# Tuning an antibody Fv against dihydrodiol dehydrogenase

The starting design was an antibody Fv modelled against dihydrodiol dehydrogenase from Pseudomonadota, possibly a single domain of that protein. No binding was measured here; every structure and outcome is a prediction.

Target sequence: MSGETTTPITELAAPFGQEIQLHDVALEDGVKMMRVRIRERSRFTVFDIDPATAKAWGHAMTAWAEATGTLTGMFEDTQND

Starting design: VH: EVQLVQSGAEVKKPGASVKVSCKASGYTFTRYWMYWVRQAPGQGLEWIGEIFPGSGTTNFNEKFKSRATLTVDTSTSTAYLELSSLRSEDTAVYYCARRPVRYYWGQGTLVTVSS VL: DIQMTQSPSSLSASVGDRVTITCKASQNIDFDLAWFQQKPGKAPKGLIRSASLLSSGVPSRFSGSGSGTDFTLTISSLQPEDFATYYCQQTYSDSDTFGQGTKVEIK

This is the structural model for those sequences.
């Protein structure tokens, strides 16, 4: 989009070869969006979410992870870079 | 800690094949792409290809596709590059590397091709 | 294939200097660019990924910027251990390519 400013926030490695990238997007009017970019080799899925959606999604993901799995194997490589 | 330990130096004649191993430790081997890169003496880095150990999926630089084979043995967490029909121009240090997110590199394997 | 062109091919600098290296892609690669440092006889070391994300353990004097086709690596105050060759790499396509390298030498 013309006039937007985009800055990388982080990258995550999903377990089956996908890379998840999060970008900060500032539109001309000062509106902030989070761009989610999922890379599967040379294929990309890209969409923007607002802060409310990001908060709701993040809460649901955290709750599911804490209820379902152990933390040990999940933190070793993906969350520290 | 993540480590990639490669097999030792090789000396080969033109027309032969070489197989370089890369043993991974310190991470879940099947979760990350393994890259192969080479560097001829005094030259830059050249990407050979990649393999995803969890599925065996490969991608190659077209330059090497007819001569390079990438395999893995998940029981030993080891990746292999085999390069056939060697020429003197294949003399290089061969590296394995893991990505994403954080890059880790093996120590390199010198392959010398001389008549 | 996506071609990556680095500038300059080499440079001489003094300790404390600000050093800027550029990398230009032959087509848009979004932010899919990494920077590496390599010292003689050693494997490359990752410095920056996604054009601007500094890798863990890399000094803050290293920074990266750019998107699309034009990218810059900056060393704000060159240190003796920074004399090395620097490479950019695109990871946008299924066939990765490296820039030709930039050698940074002590003056």
């Amino acid at each position: 989009m013309s006039g937007e400013t985009t800055t990388p926030i982080t990258e995550l490695a999903a377990p089956f070869g996908q890379e998840i990238q999060l970008h900060d997007v500032a539109l001309e009017d000062g509106v902030k969006m989070m761009r989610v970019r999922i890379r599967e080799r040379s294929r990309f899925t890209v969409f923007d979410i607002d802060p409310a959606t990001a908060k709701a999604w993040g809460h649901a993901m955290t709750a599911w992870a804490e209820a379902t799995g152990t933390l040990t194997g999940m933190f070793e490589d993906t969350q520290n870079d | 800690e993540v480590q990639l330990v490669q097999s030792g130096a090789e000396v080969k004649k033109p027309g032969a094949s070489v197989k370089v191993s890369c043993k991974a430790s310190g991470y879940t081997f099947t979760r990350y792409w393994m890259y192969w890169v080479r560097q001829a003496p005094g030259q830059g880095l050249e990407w050979i290809g990649e393999i995803f150990p969890g599925s065996g999926t490969t991608n190659f630089n077209e330059k090497f596709k007819s001569r390079a084979t990438l395999t893995v043995d998940t029981s030993t967490s080891t990746a292999y590059l085999e390069l056939s029909s060697l020429r003197s121009e294949d003399t290089a240090v061969y590296y394995c590397a893991r990505r994403p997110v954080r890059y880790y590199w093996g120590q390199g394997t010198l392959v010398t091709v001389s008549s | 294939d996506i071609q990556m062109t680095q500038s300059p091919s080499s440079l001489s600098a003094s300790v404390g200097d600000r050093v800027t290296i550029t990398c230009k892609a032959s087509q848009n690669i979004d932010f899919d660019l990494a920077w590496f440092q390599q010292k003689p006889g050693k494997a490359p070391k990752g410095l920056i990924r996604s054009a601007s994300l500094l890798s863990s353990g890399v000094p803050s004097r290293f920074s990266g910027s750019g998107s699309g086709t034009d990218f810059t690596l900056t060393i704000s105050s060159l240190q003796p251990e920074d004399f090395a060759t620097y490479y950019c790499q695109q990871t946008y396509s299924d066939s990765d390519t490296f820039g030709q390298g930039t050698k940074v030498e002590i003056k």

Numbering runs sequentially along each chain rather than by an antibody scheme. Binder residues are marked VH or VL, and unmarked residues belong to the target.

The Fv sat across several target strands and their adjoining loops. CDR-H1 and CDR-H2 covered Ala13 to Gly17 and reached Arg41, while in CDR-H3, VH Arg99 formed a salt bridge with Glu19. VL Asp30 and VL Asp32 paired with Arg37, CDR-L2 lay along Pro8 to Glu11, and CDR-L3 met Arg39, Ser42 and Phe44. Each round below was built on the best design so far, called the parent.

## Round 1: VH T57W

VH Thr57, in CDR-H2, only grazed Arg41. As a result of T57W, predicted affinity held about level, and the parent stayed. The tryptophan packed on Arg41, as aromatic rings often do with arginine, but the added contact brought no clear benefit here.

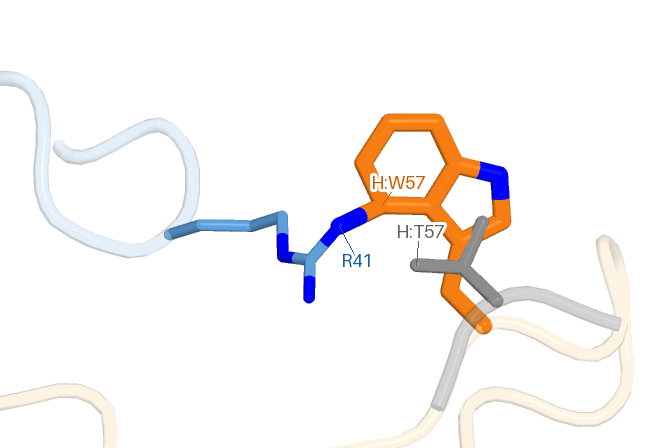
VH T57W beside target Arg41, with the old side chain gray, the new one orange and the target blue. Only one of the repeated predictions is pictured each time, with dashes for its possible hydrogen bonds; a bond that most other predictions lack is treated as absent in the text.

## Round 2: VL L53Y

VL Leu53, in CDR-L2, packed along Pro8, Ile9 and Thr10. With tyrosine there, binding dropped, per the model, and leucine was kept. The ring held Pro8 but left the other two for Asp81, hydrogen-bonding to its backbone. VL Asp32 also lost its hydrogen bond to Gln21. Leucine probably fitted the strand better than the longer, flatter side chain.

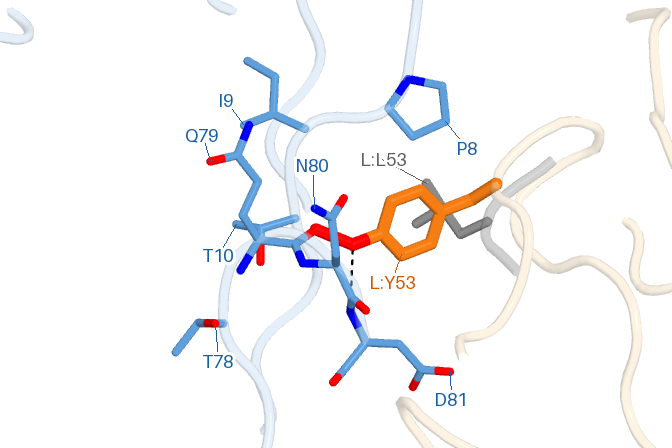
VL L53Y with target Pro8 to Thr10 and Thr78 to Asp81.

## Round 3: VL F31L

VL Phe31, in CDR-L1, rested on Thr6, Pro8 and His23. The F31L variant was much like the parent in predicted binding and was not adopted. Leucine kept Pro8 and His23 and traded Thr6 for Thr7, suggesting that this patch needed a nonpolar group but not necessarily a ring.

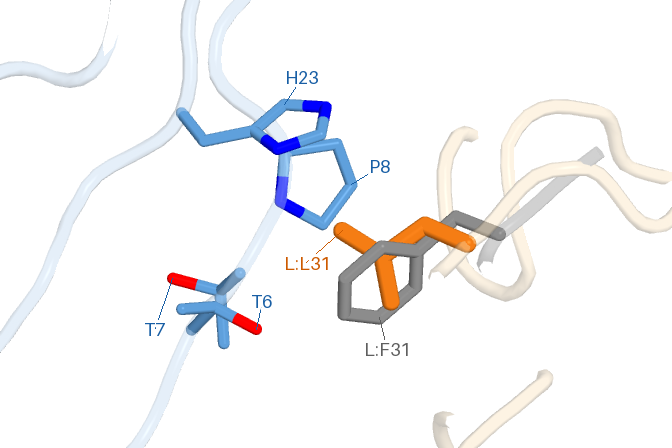
VL F31L with target Thr6, Thr7, Pro8 and His23.

## Round 4: VH V101Y

VH Val101, in CDR-H3, packed on Glu11 and Leu12. Introducing V101Y brought a steep decline in predicted binding, so valine stayed. The variant could not be placed on the target with confidence, leaving no contacts to interpret. Tyrosine may simply have been too large for the space.

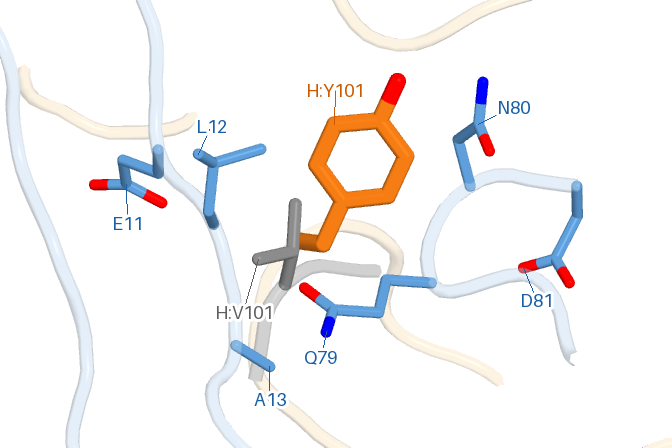
VH V101Y with target Glu11 to Ala13 and Gln79 to Asp81.

## Round 5: VH Y32H, F52I, V101F and R102N

VH Tyr32 lay on Ala13, VH Phe52 on Phe16 and Gly17, VH Val101 on Glu11 and Leu12, and VH Arg102 on Asp81. As a result of the four substitutions, predicted affinity decreased, and the set was dropped.

VH His32 only brushed Ala13 and Asp77, while VH Ile52 preserved the old packing. VH Phe101 left Leu12 for Gln79 and Asn80. VH Asn102 hydrogen-bonded to Asp81, but VL Arg49 lost its salt bridge there. Another aromatic at VH position 101 was a plausible culprit, though no single change could be blamed.

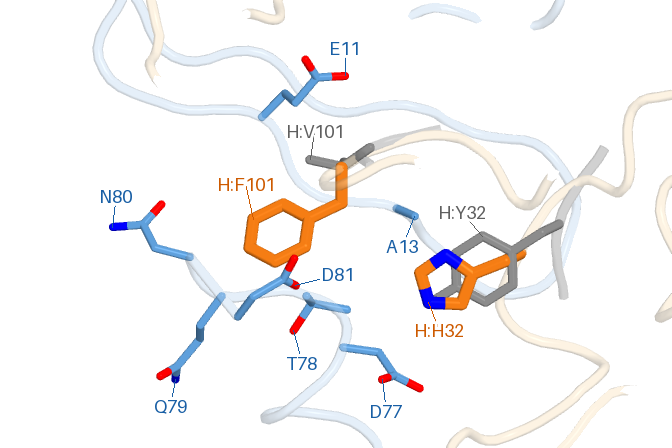
VH V101F and Y32H with target Glu11, Ala13 and Asp77 to Asp81.

## Round 6: VL S56M

VL Ser56, in CDR-L2, hydrogen-bonded to Asp81 through its backbone. With methionine in its place, modelled binding held steady, and the parent was retained. The bond disappeared and the new residue hardly reached Asp81, so this contact with the end of the target chain was probably worth little.

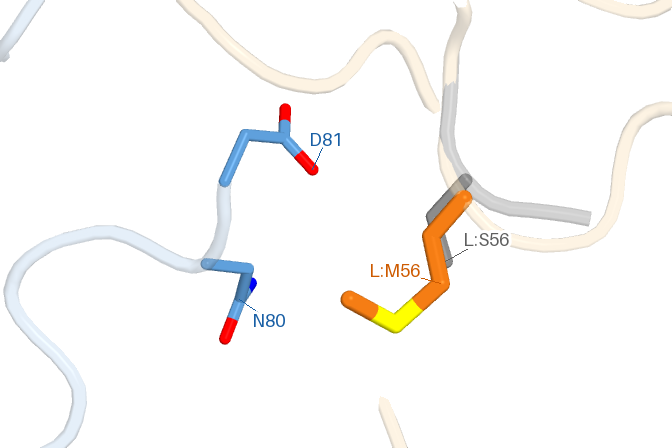
VL S56M near target Asn80 and Asp81.

## Round 7: VL D32G

VL Asp32, in CDR-L1, made a hydrogen bond to Gln21 and a salt bridge with Arg37. The D32G variant was predicted to be a far weaker binder than the parent and was discarded. No reliable pose emerged. Glycine removed the carboxylate behind both interactions and may also have loosened the loop, which points to the aspartate as an anchor.

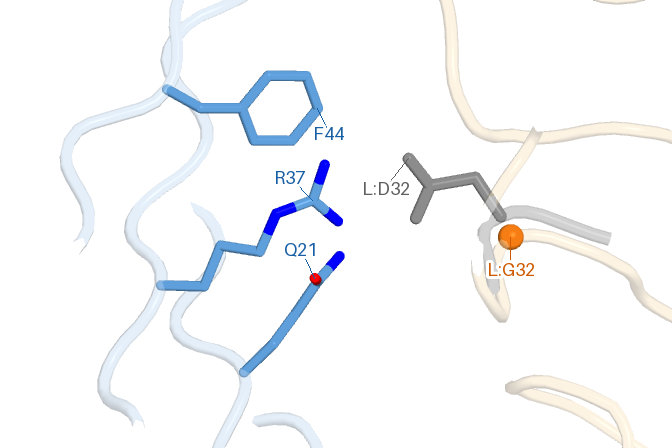
VL D32G with target Gln21, Arg37 and Phe44.

## Round 8: VL D96H

VL Asp96, in CDR-L3, had no consistent contact with the target. Introducing D96H improved predicted binding, and this variant became the parent.

The histidine itself only skimmed Arg39. Elsewhere, the VH Thr58 backbone bonded to Arg41, VH Pro100 packed on Ala13 and VL Arg49 on Glu11, while VH Trp33 stopped packing on Arg41 and VL Asp94 on Ser42. The benefit was probably indirect, perhaps from a small shift in how the loops sat.

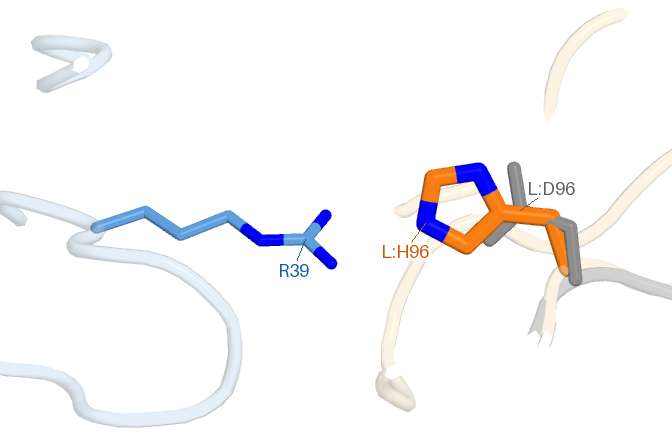
VL D96H near target Arg39.

## Round 9: VH W33S with VL F31Q, S50H and S52M

In the new parent, VH Trp33 hydrogen-bonded to the Gly17 backbone and VL Phe31 covered Thr6, Pro8 and His23. VL Ser50 bonded to Glu11, and VL Ser52 lightly touched Pro8. As a result of these four substitutions, predicted affinity fell, and none was kept.

VL His50 retained the Glu11 bond and added packing on Pro8 and Gln21, and VL Met52 lay on Thr7 and Pro8. However, VH Ser33 made no lasting contact, VL Gln31 scarcely met its patch, and VH Phe52 left Phe16 and Gly17. Giving up two aromatic side chains may have cost more than the new packing returned.

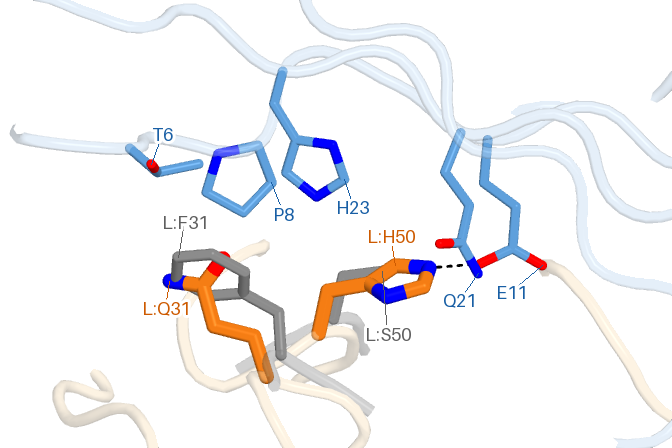
VL S50H and F31Q with target Thr6, Pro8, Glu11, Gln21 and His23.

## Round 10: VH T57P

By now VH Thr57 packed on Arg41. With proline there, binding was about unchanged, per the model, and threonine stayed. Proline made only glancing contact with Arg41, while VH Arg98 gained a salt bridge with Asp77. Either these offset each other or the threonine had contributed little.

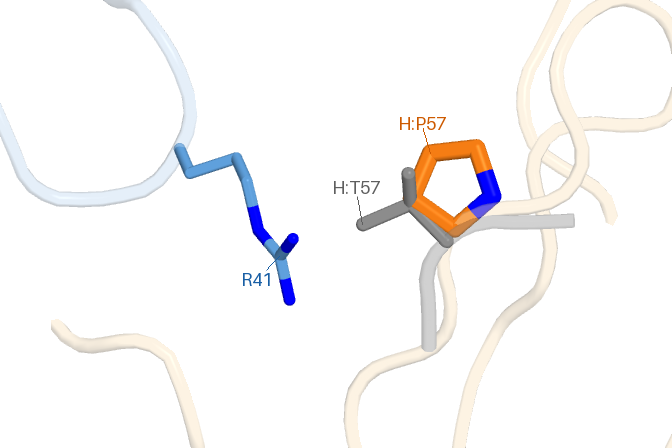
VH T57P beside target Arg41.

## Round 11: VH F52P

VH Phe52, in CDR-H2, covered Phe16 and Gly17 in a target loop. The F52P variant was a weaker predicted binder than the parent and was set aside. Proline lost both contacts and merely grazed Arg41. VH Trp33 picked up packing on Gly17 and Arg41, apparently not enough to compensate. Proline likely lacked the reach to cover the loop and may have distorted the CDR backbone.

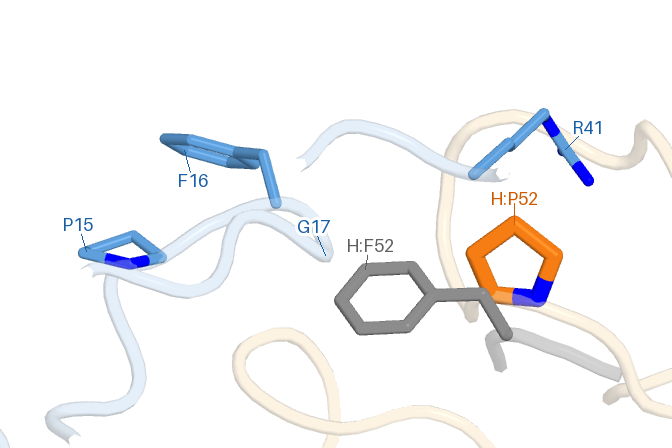
VH F52P with target Pro15, Phe16, Gly17 and Arg41.

## Round 12: VL T91I

VL Thr91, in CDR-L3, held Arg39 with a backbone hydrogen bond. Introducing T91I gave no real shift in predicted binding, so the parent stood. Isoleucine kept the bond and added packing on Arg39, although VH Tyr32 and VH Pro100 came off Ala13. A bond made by the main chain can survive a side-chain swap, which may explain the tolerance.

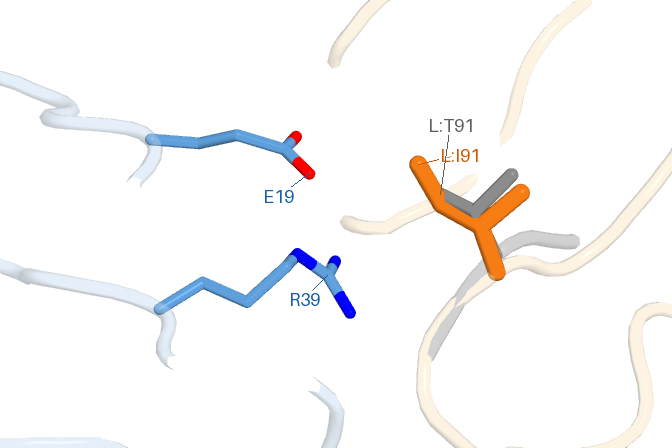
VL T91I with target Glu19 and Arg39.

## Round 13: VH T57W

The substitution from round 1 returned, now in a parent carrying VL His96, where VH Thr57 packed on Arg41. As a result of T57W, predicted affinity increased, and the variant became the parent.

Tryptophan also packed on Arg41, presumably over a broader face. An unfavorable approach between VH Arg99 and Arg39, both positive, disappeared, as did the VH Asn59 bond to Arg41 and VH Tyr32 packing on Ala13. The contacts did not fully explain the contrast with round 1, but the value of the ring seemed to depend on its background.

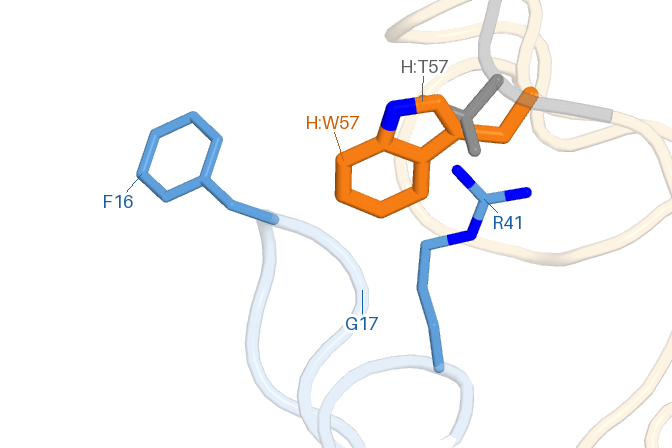
VH T57W with target Phe16, Gly17 and Arg41.

## Round 14: VH F52H, S55T and W57S with VL H96D

VH Phe52 lay on Phe16 and Gly17 and VH Trp57 on Arg41, while VH Ser55 and VL His96 had no stable contacts. With all four replaced, modelled binding dropped, and the parent was kept.

VH His52 preserved the packing and bonded to the Gly17 backbone, and VH Thr55 reached Phe16. VH Ser57 and VL Asp96 made no firm contact, and VH Arg99 again came close to Arg39. The set removed both residues adopted earlier, a likely cause of the decline, though not one tested separately.

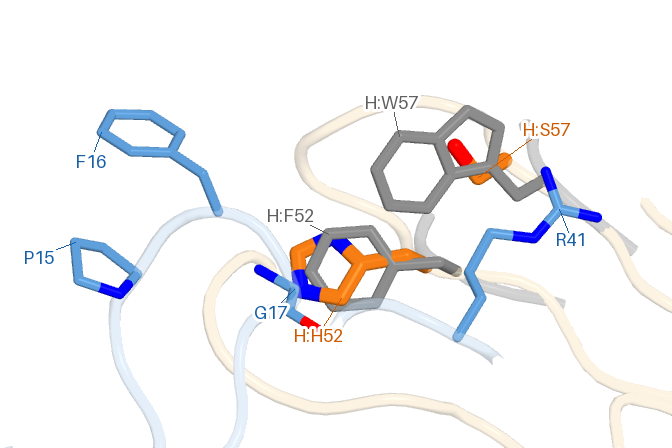
VH F52H and W57S with target Pro15, Phe16, Gly17 and Arg41.

## Round 15: VH R102Q

VH Arg102, in CDR-H3, was at this point only just in reach of Asp81. The R102Q variant was about equal to the parent in predicted binding and was not taken forward. Glutamine had no persistent contact, suggesting that the positive charge had been doing little.

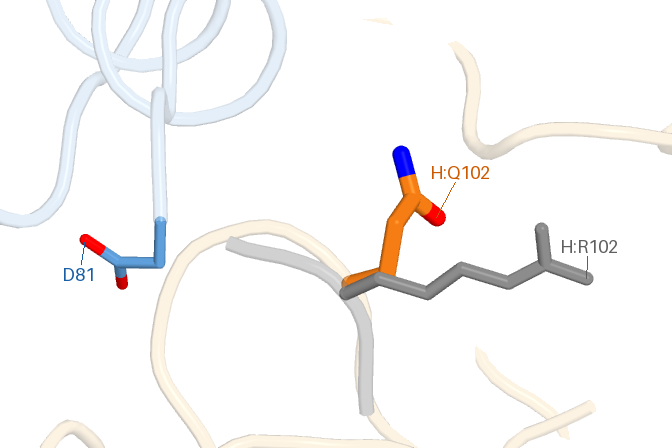
VH R102Q near target Asp81.

## Round 16: VH V101M with VL L53M, Y92N and S93Y

VH Val101 packed on Glu11, Leu12, Asn80 and Asp81, and VL Leu53 on Pro8 to Thr10. VL Tyr92 lay on Phe44 with its backbone bonded to Arg39, which VL Ser93 grazed. Introducing the four substitutions brought a large decline in predicted binding, and all were rejected.

VH Met101 kept Glu11 and Leu12 but exchanged Asn80 and Asp81 for Gln79. VL Met53 traded Ile9 for Glu11, VL Asn92 stayed on Phe44 but lost the Arg39 bond, and VL Tyr93 added no real contact. These modest changes did not clearly account for so large a fall, though VH Val101 and VL Leu53 had both resisted replacement before.

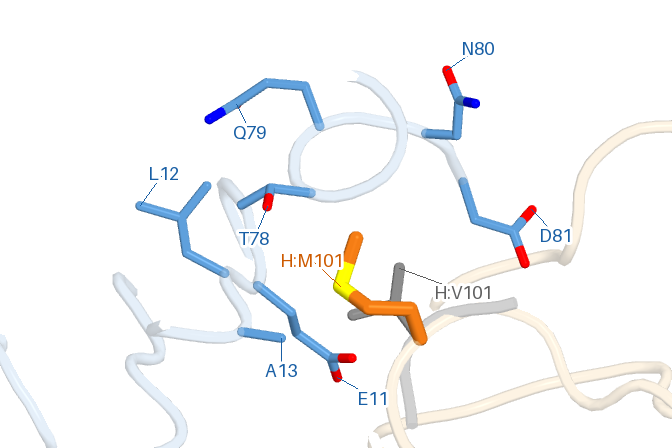
VH V101M with target Glu11 to Ala13 and Thr78 to Asp81.

## Round 17: VH F52H, S55T, R102Q and Y103H

VH Phe52 packed on Phe16 and Gly17, VH Arg102 brushed Asp81, and neither VH Ser55 nor VH Tyr103 engaged the target steadily. As a result of the four substitutions, predicted affinity increased, and the set was carried forward.

VH His52 lay on Gly17 while VH Thr55 took over Phe16. VH Gln102 and VH His103 made no regular contact. Nearby, VH Trp33 gained a hydrogen bond to Glu19, and VH Arg31 and VH Tyr32 packed on Ala13. F52H and S55T had also been in the weaker set of round 14, but here VH Trp57 and VL His96 remained. A snugger fit around Ala13 to Glu19 may explain the gain, with no single substitution earning the credit.

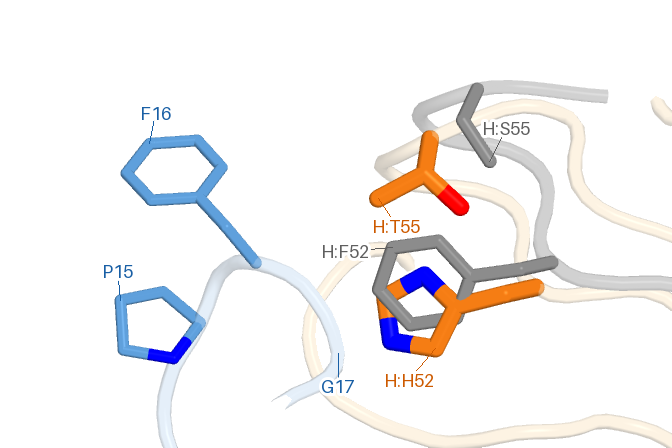
VH F52H and S55T with target Pro15, Phe16 and Gly17.

## The final design

The round 17 variant was the best overall, with a confidently modelled interface and far better predicted binding than the start. It carried VH F52H, S55T, T57W, R102Q and Y103H, together with VL D96H.

Final design: VH: EVQLVQSGAEVKKPGASVKVSCKASGYTFTRYWMYWVRQAPGQGLEWIGEIHPGTGWTNFNEKFKSRATLTVDTSTSTAYLELSSLRSEDTAVYYCARRPVQHYWGQGTLVTVSS VL: DIQMTQSPSSLSASVGDRVTITCKASQNIDFDLAWFQQKPGKAPKGLIRSASLLSSGVPSRFSGSGSGTDFTLTISSLQPEDFATYYCQQTYSDSHTFGQGTKVEIK

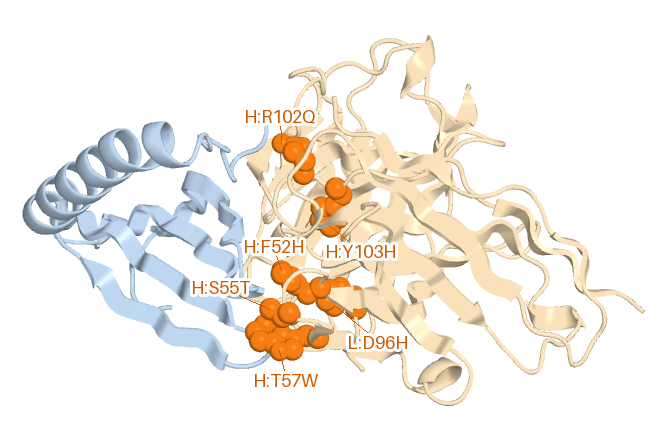
The whole final complex, with the target pale blue, the binder pale orange and the side chains that differ from the start as orange spheres.

## What this target wants from a binder

The predictions favored matching the target's charges. VL Asp32 was the clearest case, finally pairing with Arg37 and Arg39 and bonding to Gln21. VL Asp30 also met Arg37, VH Arg99 met Glu19 and VL Arg49 met Glu11, though these three were never varied. The backbone of CDR-L3 held Arg39.

Along the strand from Pro8 to Leu12, they favored compact aliphatic side chains, namely valine at VH 101 and leucine at VL 53, with phenylalanine or leucine at VL 31. The loops suited broader cover: tryptophan at VH 57 against Gly17, Glu40 and Arg41, in a design with histidine at VL 96, and histidine and threonine at VH 52 and 55 over Gly17 and Phe16.

They argued against stripping the side chain from VL Asp32, enlarging VH Val101, and placing tyrosine at VL 53 or proline at VH 52. Contacts with the terminal Asp81 appeared to offer little.